Mutating a nanobody against a Nonomuraea acyl-CoA thioesterase

The target is an acyl-CoA thioesterase from Nonomuraea, and the binder is a 124-residue nanobody.

Target sequence: MVRFADIDSLGHVNNVRFLDYLEDARFEMFHLDPHRAGDGPFSSLVVAKHEIEYRRPLDFRAEPVRVETWVTEIRAVRFTLEHQILDDHDLYVTARSVIVAYDVKRGAPRRLNEDELAYLKRFAE

Starting binder: QVQLVESGGGLVQPGGSLRLSCAASGFTDRLRLVAWFRQAPGKEREGVSWLFIKFDFTTYVDSVKDRFTISRHNANNTVYLQMNMLKPEDTAIYYCAANTSLDQFGFPEFYKYWGQGTQVTVSS

In silico complex, binder last:
């Protein structure tokens, strides 16, 4: 299942704003959505790598764009997210993020737990 | 350039309360996250409370949950930490920190902006 987020692009159409849109989508997916559902939020996630491709410029406009997010790879301590920023007509950005579960107190990667794995599998394609 | 100035620290008895303030100035429109960290003698700096500005969402380390409240006053660009039911183990230097990124919010080394710190001492 692909997660969708609508983003208002008023007045801010540079490459830094795209990174904010992607970050907002990740934060909503892993912290806000679980919190609203009464689930425990993911904690101690670290973005280890972020690759982004700017495919088409997005000009200043009133129309929102959509961030689509899904999971493409799940491993013992990490998983991969794919993102697209698009509307009904164009694909503006593609991105891939490698996310590592981390134990802050130990300073080391940790295994994803069963609840986290079940959550990630909902978005796997 | 962003500048953060903490105030409100001091000496308080166990069970008491303090309210810390973090005043932000400079080019603050890019800030996405304000947090409080603390460092007790001989310990590493640890996160205490986080405010995610766009989402008006707050979270806390378990040891202070239900005792501490982070809040924001937009008119004066100030973030507060209300600390209630203080314990001797809350004794530390408290630091305000801010960042333009959310992804590594639990890790102090990724914060761009730091205040000078304010001492909180809870005498037993």
């Amino acid at each position: 299942m692909v997660r969708f987020a609508d983003i208002d692009s008023l007045g801010h159409v540079n490459n830094v704003r795209f990174l904010d849109y992607l970050e907002d989508a990740r934060f909503e997916m892993f912290h806000l959505d679980p919190h609203r559902a009464g689930d425990g939020p993911f904690s101690s996630l670290v973005v280890a790598k972020h690759e982004i491709e700017y495919r088409r410029p997005l000009d200043f406009r009133a129309e929102p764009v959509r961030v689509e997010t899904w999971v493409t790879e799940i491993r013992a301590v990490r998983f991969t997210l794919e993102h697209q920023i698009l509307d009904d007509h164009d694909l503006y950005v593609t991105a891939r993020s490698v996310i590592v579960a981390y134990d802050v107190k130990r300073g080391a990667p940790r295994r994803l737990n069963e609840d986290e794995l079940a959550y990630l599998k909902r978005f796997a394609e | 350039q962003v500048q953060l100035v903490e105030s409100g620290g001091g000496l308080v008895q166990p069970g008491g309360s303090l309210r810390l303030s973090c005043a932000a100035s400079g080019f603050t429109d890019r800030l996405r996250l304000v947090a409080w960290f603390r460092q007790a003698p001989g310990k590493e700096r640890e996160g205490v409370s986080w405010l995610f500005i766009k989402f008006d969402f707050t979270t806390y380390v378990d040891s202070v949950k239900d005792r501490f409240t982070i809040s924001r006053h937009n008119a004066n660009n100030t973030v507060y930490l209300q600390m209630n039911m203080l314990k001797p183990e809350d004794t530390a230097i408290y630091y305000c920190a801010a960042n333009t990124s959310l992804d590594q919010f639990g890790f102090p080394e990724f914060y761009k902006y730091w205040g000078q710190g304010t001492q909180v001492t809870v005498s037993s």

Numbering runs sequentially along each chain, without an antibody scheme. The target site has a helical part, with acidic D20, E23, D24 and E28 alongside R26, F27, H31, L32 and H35. Strands supply L45, V46, V47, H50 and Y102, and loops add R17, S44 and V104.

All structures and binding outcomes here are computed rather than measured. Each round makes a mutation in the reference, the best binder so far, and compares the two.

Problem 1. Does the R30H variant gain or lose predicted affinity for the target?

Solution. Neither; predicted affinity is about the same, and the reference keeps R30. This CDR1 arginine forms a salt bridge with target D20 but also lies near the positive charge of target R17. Histidine makes no lasting contact, so an attraction and a repulsion may be disappearing together.

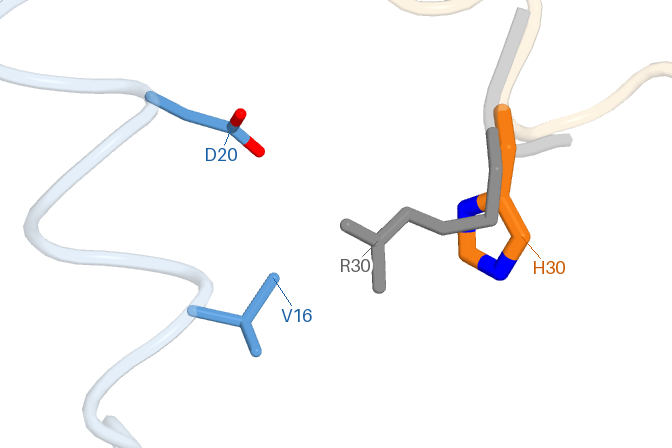
R30H is shown with the old side chain in gray, the new one in orange, and target V16 and D20 in blue. Each close-up shows one of several predicted models, with close polar atoms joined by dashes; the text goes by what most predictions agree on, which may be fewer bonds.

Problem 2. How would you characterise the impact of F55M on the modelled bound state?

Solution. It is predicted to be destabilised, so F55 stays. This CDR2 ring rests against target D24, F27, E28 and L32. Methionine keeps all but E28, while binder F105 picks up target F27. A flexible chain probably covers this helical surface less well than a flat ring.

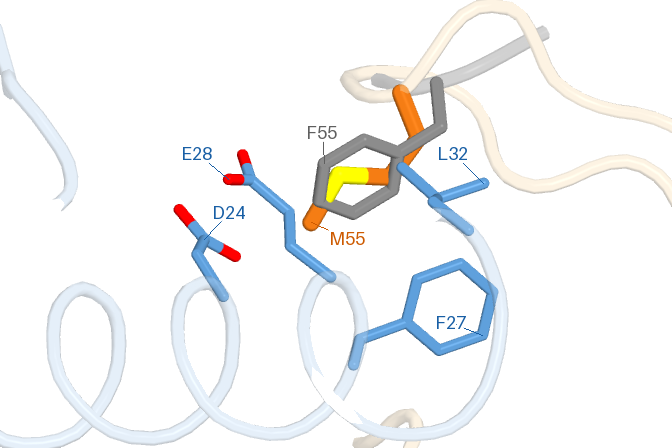
F55M is shown with target D24, F27, E28 and L32.

Problem 3. Is L102Y bad news for binding?

Solution. No, the prediction is neutral, and L102 is retained. In CDR3, both residues lie against target E23 and F27 and hydrogen-bond to E23 through their backbone. Tyrosine adds a hydrogen bond to target D24, which may only repay the cost of taking those polar groups out of water.

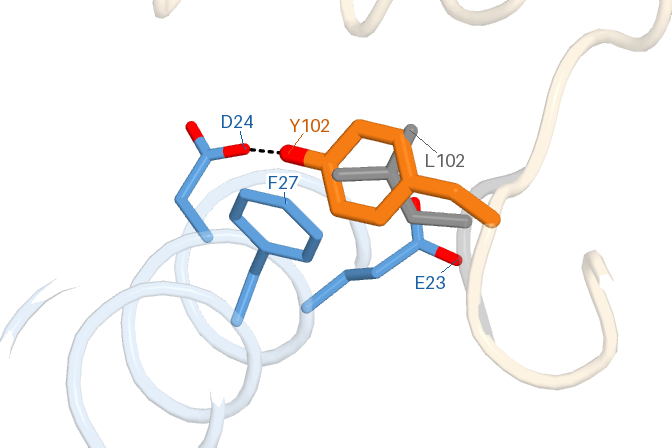
L102Y is shown with target E23, D24 and F27.

Problem 4. Does the F57P variant enhance binding to the target?

Solution. No, it reduces predicted binding and is set aside. F57 in CDR2 touches target F27, L32 and H35, whereas proline reaches only L32. Contacts shift elsewhere too: binder F52 and T59 engage target H31, while binder F55, D103 and F107 let go of target E28, V47 and V46, respectively. Losing the aromatic ring is a likely cause, and proline's constrained backbone may contribute.

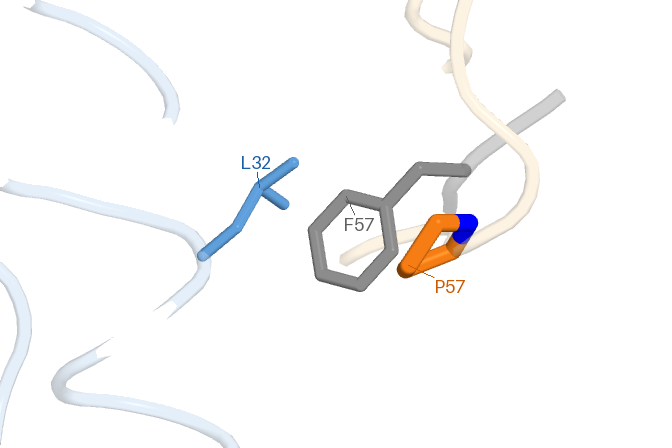
F57P is shown near target L32, with the old binder laid onto the new pose.

Problem 5. Rate Q104N: helps, hurts, or neutral?

Solution. It helps predicted binding, and the variant becomes the reference. Glutamine at this CDR3 position hydrogen-bonds to the backbone of target V47. Asparagine, one methylene shorter, keeps that bond and also settles against target V46, although binder D103 loses its backbone hydrogen bond to target E23. The shorter amide seems to fit the strand more snugly.

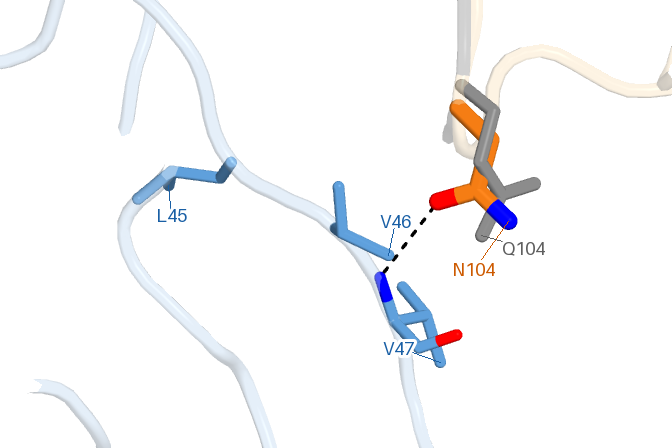
Q104N is shown with target L45, V46 and V47.

Problem 6. Does the N104H variant gain or lose predicted affinity?

Solution. Neither; computed affinity is essentially unchanged, so N104 stays. Histidine preserves both the contact with target V46 and the hydrogen bond to the V47 backbone, and binder D103 regains its backbone bond to target E23. In this setting, a small polar ring appears able to stand in for the amide.

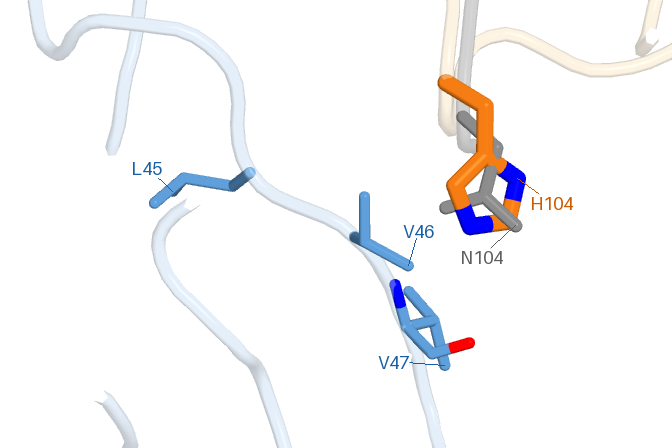
N104H is shown with target L45, V46 and V47.

Problem 7. What does F57D do to the modelled bound state?

Solution. It is predicted to destabilise it, and F57 remains. Aspartate only grazes target L32, giving up the ring's contacts with target F27 and H35. Binder R32 also loses a salt bridge to target D20, and new hydrogen bonds from binder N104 to the target backbone at S44 and L45 do not make up the difference. Together with proline, this suggests that position 57 needs a broad nonpolar surface.

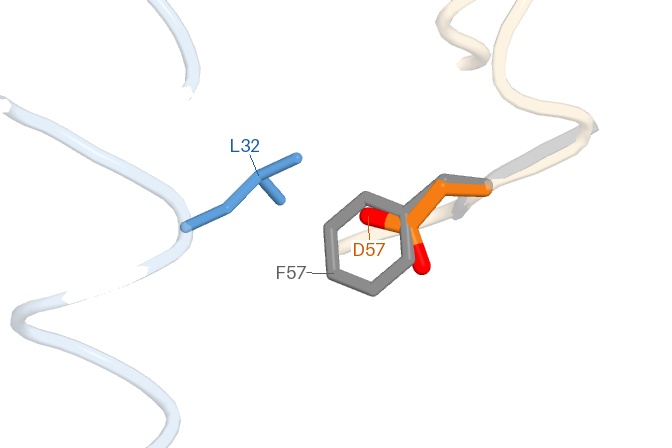
F57D is shown near target L32, with the old binder laid onto the new pose.

Problem 8. Is N104K bad news for binding?

Solution. Yes, predicted binding suffers, and the reference keeps N104. Lysine still leans on target V46 but loses the hydrogen bond to the V47 backbone. Its charged tip probably sits too far along the side chain to meet the strand as asparagine does.

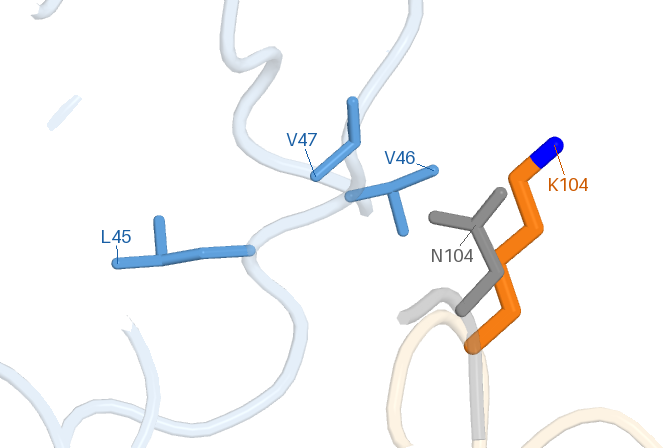
N104K is shown with target L45, V46 and V47.

Problem 9. Does the R32T variant enhance binding?

Solution. No, it reduces predicted binding, so R32 stays. In the reference, this CDR1 arginine lies against target D20 and forms salt bridges with D20, E23 and D24. Threonine has no stable contact with the target, and binder F55 loses touch with target E28. A short, neutral side chain presumably can neither reach the acidic cluster nor balance its charge.

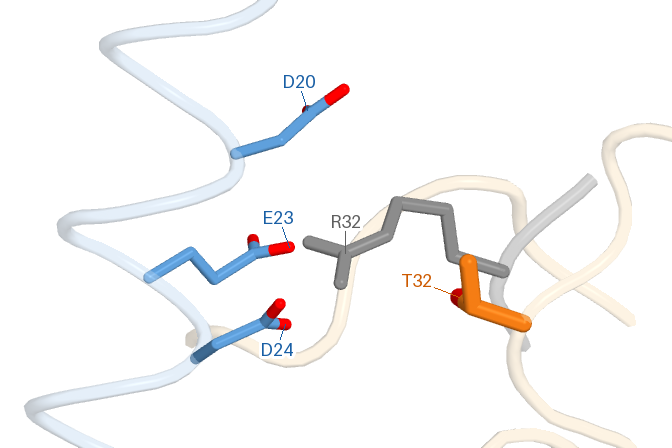
R32T is shown with target D20, E23 and D24.

Problem 10. Rate R32N: helps, hurts, or neutral?

Solution. It hurts predicted binding greatly and is dropped. Asparagine likewise forfeits the salt bridges to target D20, E23 and D24, which suggests that polarity cannot replace arginine's length and charge. The contacts change just as they do with threonine, so they do not explain the larger loss.

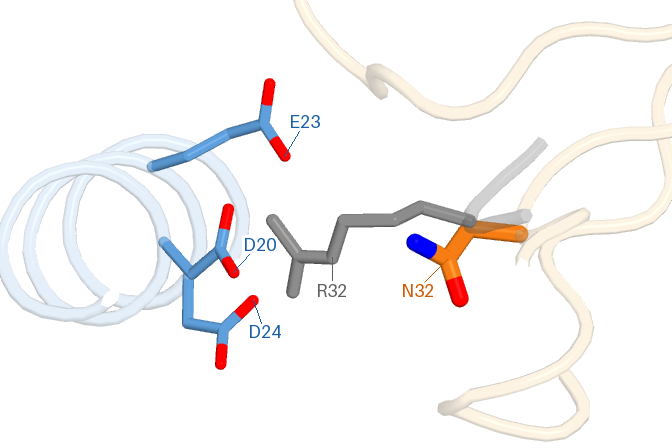
R32N is shown with target D20, E23 and D24.

Problem 11. Does the G106E variant gain or lose predicted affinity?

Solution. It gains predicted affinity, and E106 joins N104 in the reference. Glycine at this CDR3 position makes no persistent contact. Glutamate rests against target S44 and hydrogen-bonds to both its side chain and its backbone. This new attachment to a target loop seems to outweigh the loss of packing between binder K54 and target D24.

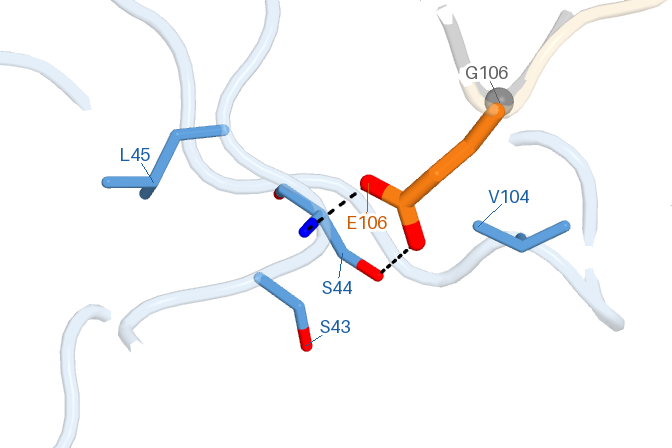
G106E is shown with target S43, S44, L45 and V104.

Problem 12. How would you characterise the impact of L102N on the modelled bound state?

Solution. Its predicted stability is about the same, and L102 stays. Asparagine trades leucine's contact with target F27 for packing against E23, keeping the backbone hydrogen bond to E23. Binder K54 regains its packing against target D24, while binder R32 loses its bridge to target D20. Since tyrosine is also tolerated, the backbone may matter more here than the side chain.

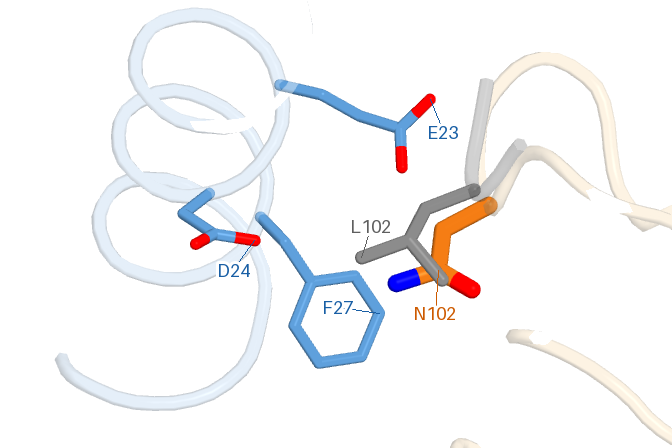
L102N is shown with target E23, D24 and F27.

Problem 13. Is F52L bad news for binding?

Solution. Yes, predicted binding suffers severely, so F52 is kept. Either residue at this CDR2 position touches target F27, but with leucine, binder F57 loses target H35 and binder D103 loses target V47. The hydrogen bond from binder N104 also moves from the target backbone at V47 to that at S44. The ring may help to position both loops, though its own contact does not explain so large a loss.

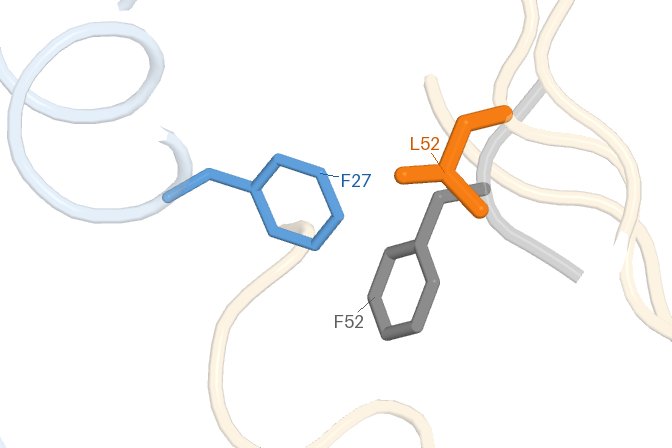
F52L is shown with target F27.

Problem 14. Does the F107L variant enhance binding?

Solution. Yes, it enhances predicted binding, and L107 is carried forward with N104 and E106. Like phenylalanine, leucine at this CDR3 position sits against target V46, Y102 and V104. Elsewhere, binder D103 gains a hydrogen bond to target H50. The smaller side chain may let the loop settle better while still covering the hydrophobic patch.

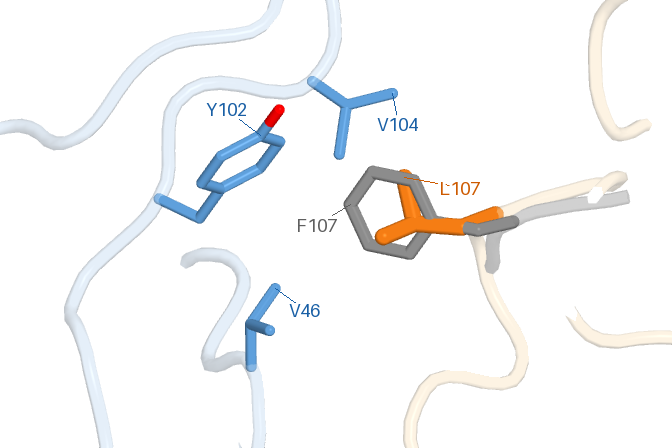
F107L is shown with target V46, Y102 and V104.

Problem 15. Rate F105Q: helps, hurts, or neutral?

Solution. It is predicted to be neutral, and the reference keeps F105. This CDR3 ring lies against target H31, and glutamine hydrogen-bonds to that residue instead. Histidine is both aromatic and polar, so it plausibly accepts either partner about equally well.

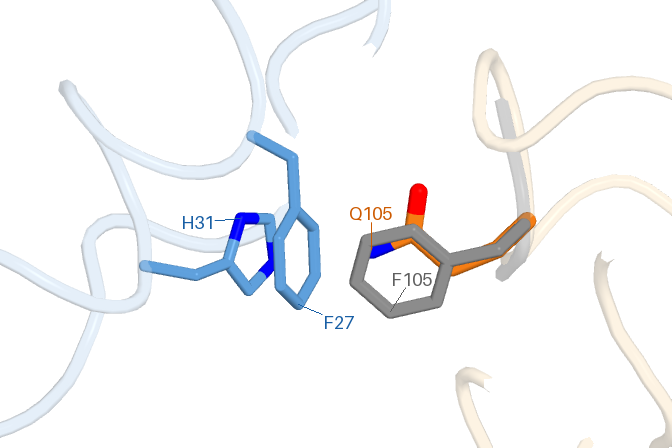
F105Q is shown with target F27 and H31.

Problem 16. Does the N104Y variant gain or lose predicted affinity?

Solution. It loses a great deal of predicted affinity and is discarded. In the current reference, N104 nestles against both target V46 and V47. Tyrosine keeps the V46 contact and the bond to the V47 backbone but no longer packs against V47. Binder D103 also loses its bond to target H50, and binder E106 parts from target V104. The bulky ring probably disturbs the seating of the loop.

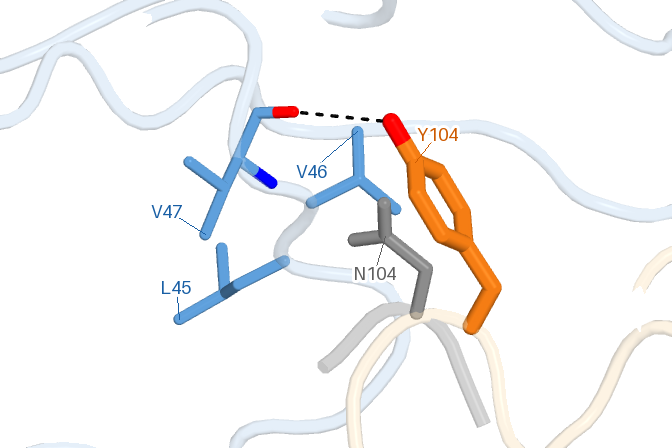
N104Y is shown with target L45, V46 and V47.

Problem 17. What does D103Y do to the modelled bound state?

Solution. The bound state is predicted to be less stable, so D103 stays. This CDR3 aspartate forms a salt bridge with target R26 and a hydrogen bond with target H50, despite lying near the negative charge of target E23. Tyrosine lies against target E23, R26 and V47 but makes neither polar interaction. Those interactions appear to be worth more than relief from the repulsion.

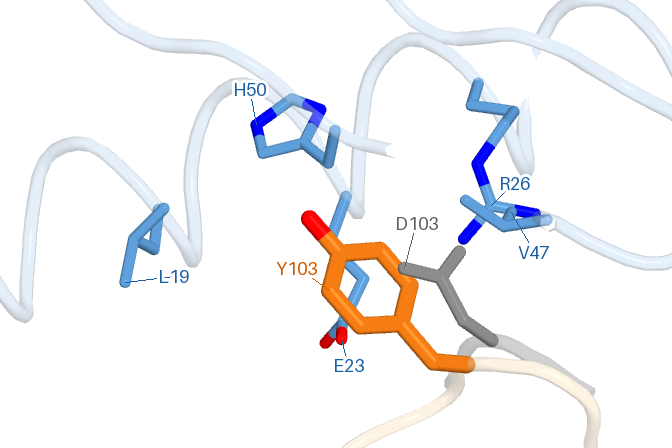
D103Y is shown with target L19, E23, R26, V47 and H50.

Problem 18. With E106 and L107 now in the binder, is N104H bad news for binding?

Solution. Yes, predicted binding suffers, and N104 remains. Histidine again touches target V46 and bonds to the V47 backbone, and binder L102 and D103 gain contacts with target E23. However, the packing against target V47 and the bond from binder D103 to target H50 both disappear. The reference in round 6 has neither to lose, which may be why the same mutation is neutral there.

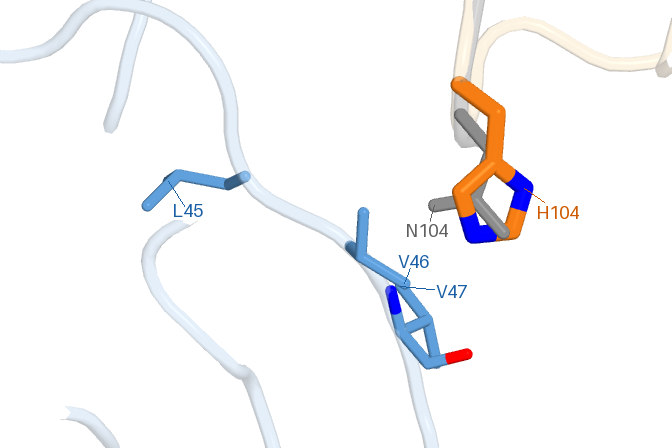
N104H is shown with target L45, V46 and V47.

The best design overall is the reference from round 14, carrying Q104N, G106E and F107L. It is predicted to bind far better than the starting binder, and its interface is modelled with confidence.

Final binder: QVQLVESGGGLVQPGGSLRLSCAASGFTDRLRLVAWFRQAPGKEREGVSWLFIKFDFTTYVDSVKDRFTISRHNANNTVYLQMNMLKPEDTAIYYCAANTSLDNFELPEFYKYWGQGTQVTVSS

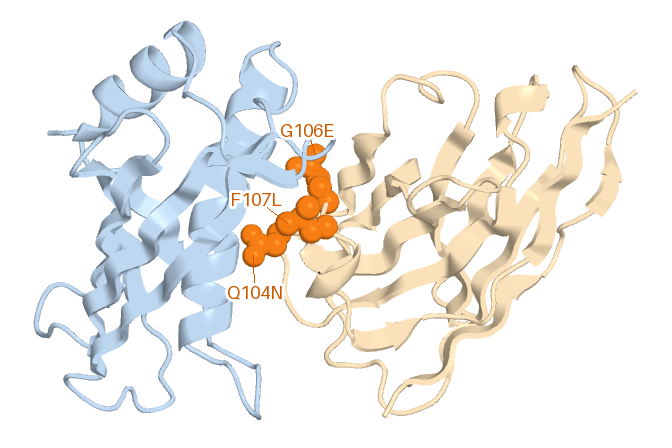
The final complex is shown with the target in pale blue, the binder in pale orange, and the side chains from Q104N, G106E and F107L as orange spheres.

On the helical part of this target, the predictions favour a long, positive arginine at binder position 32, facing target D20, E23 and D24. They also favour phenylalanines at binder positions 52, 55 and 57, gathered around target F27. Short neutral residues at 32 and every non-aromatic replacement tried for those rings fare worse.

In CDR3, the predictions favour aspartate at 103 for target R26 and H50, a compact asparagine at 104 for the strand at target V46 and V47, glutamate at 106 for target S44, and leucine at 107 for target V46, Y102 and V104. They argue against tyrosine at binder position 103 and against long or bulky side chains at binder position 104, including histidine once E106 and L107 are present. Binder positions 30, 102 and 105 tolerate the mutations tried, with no predicted gain.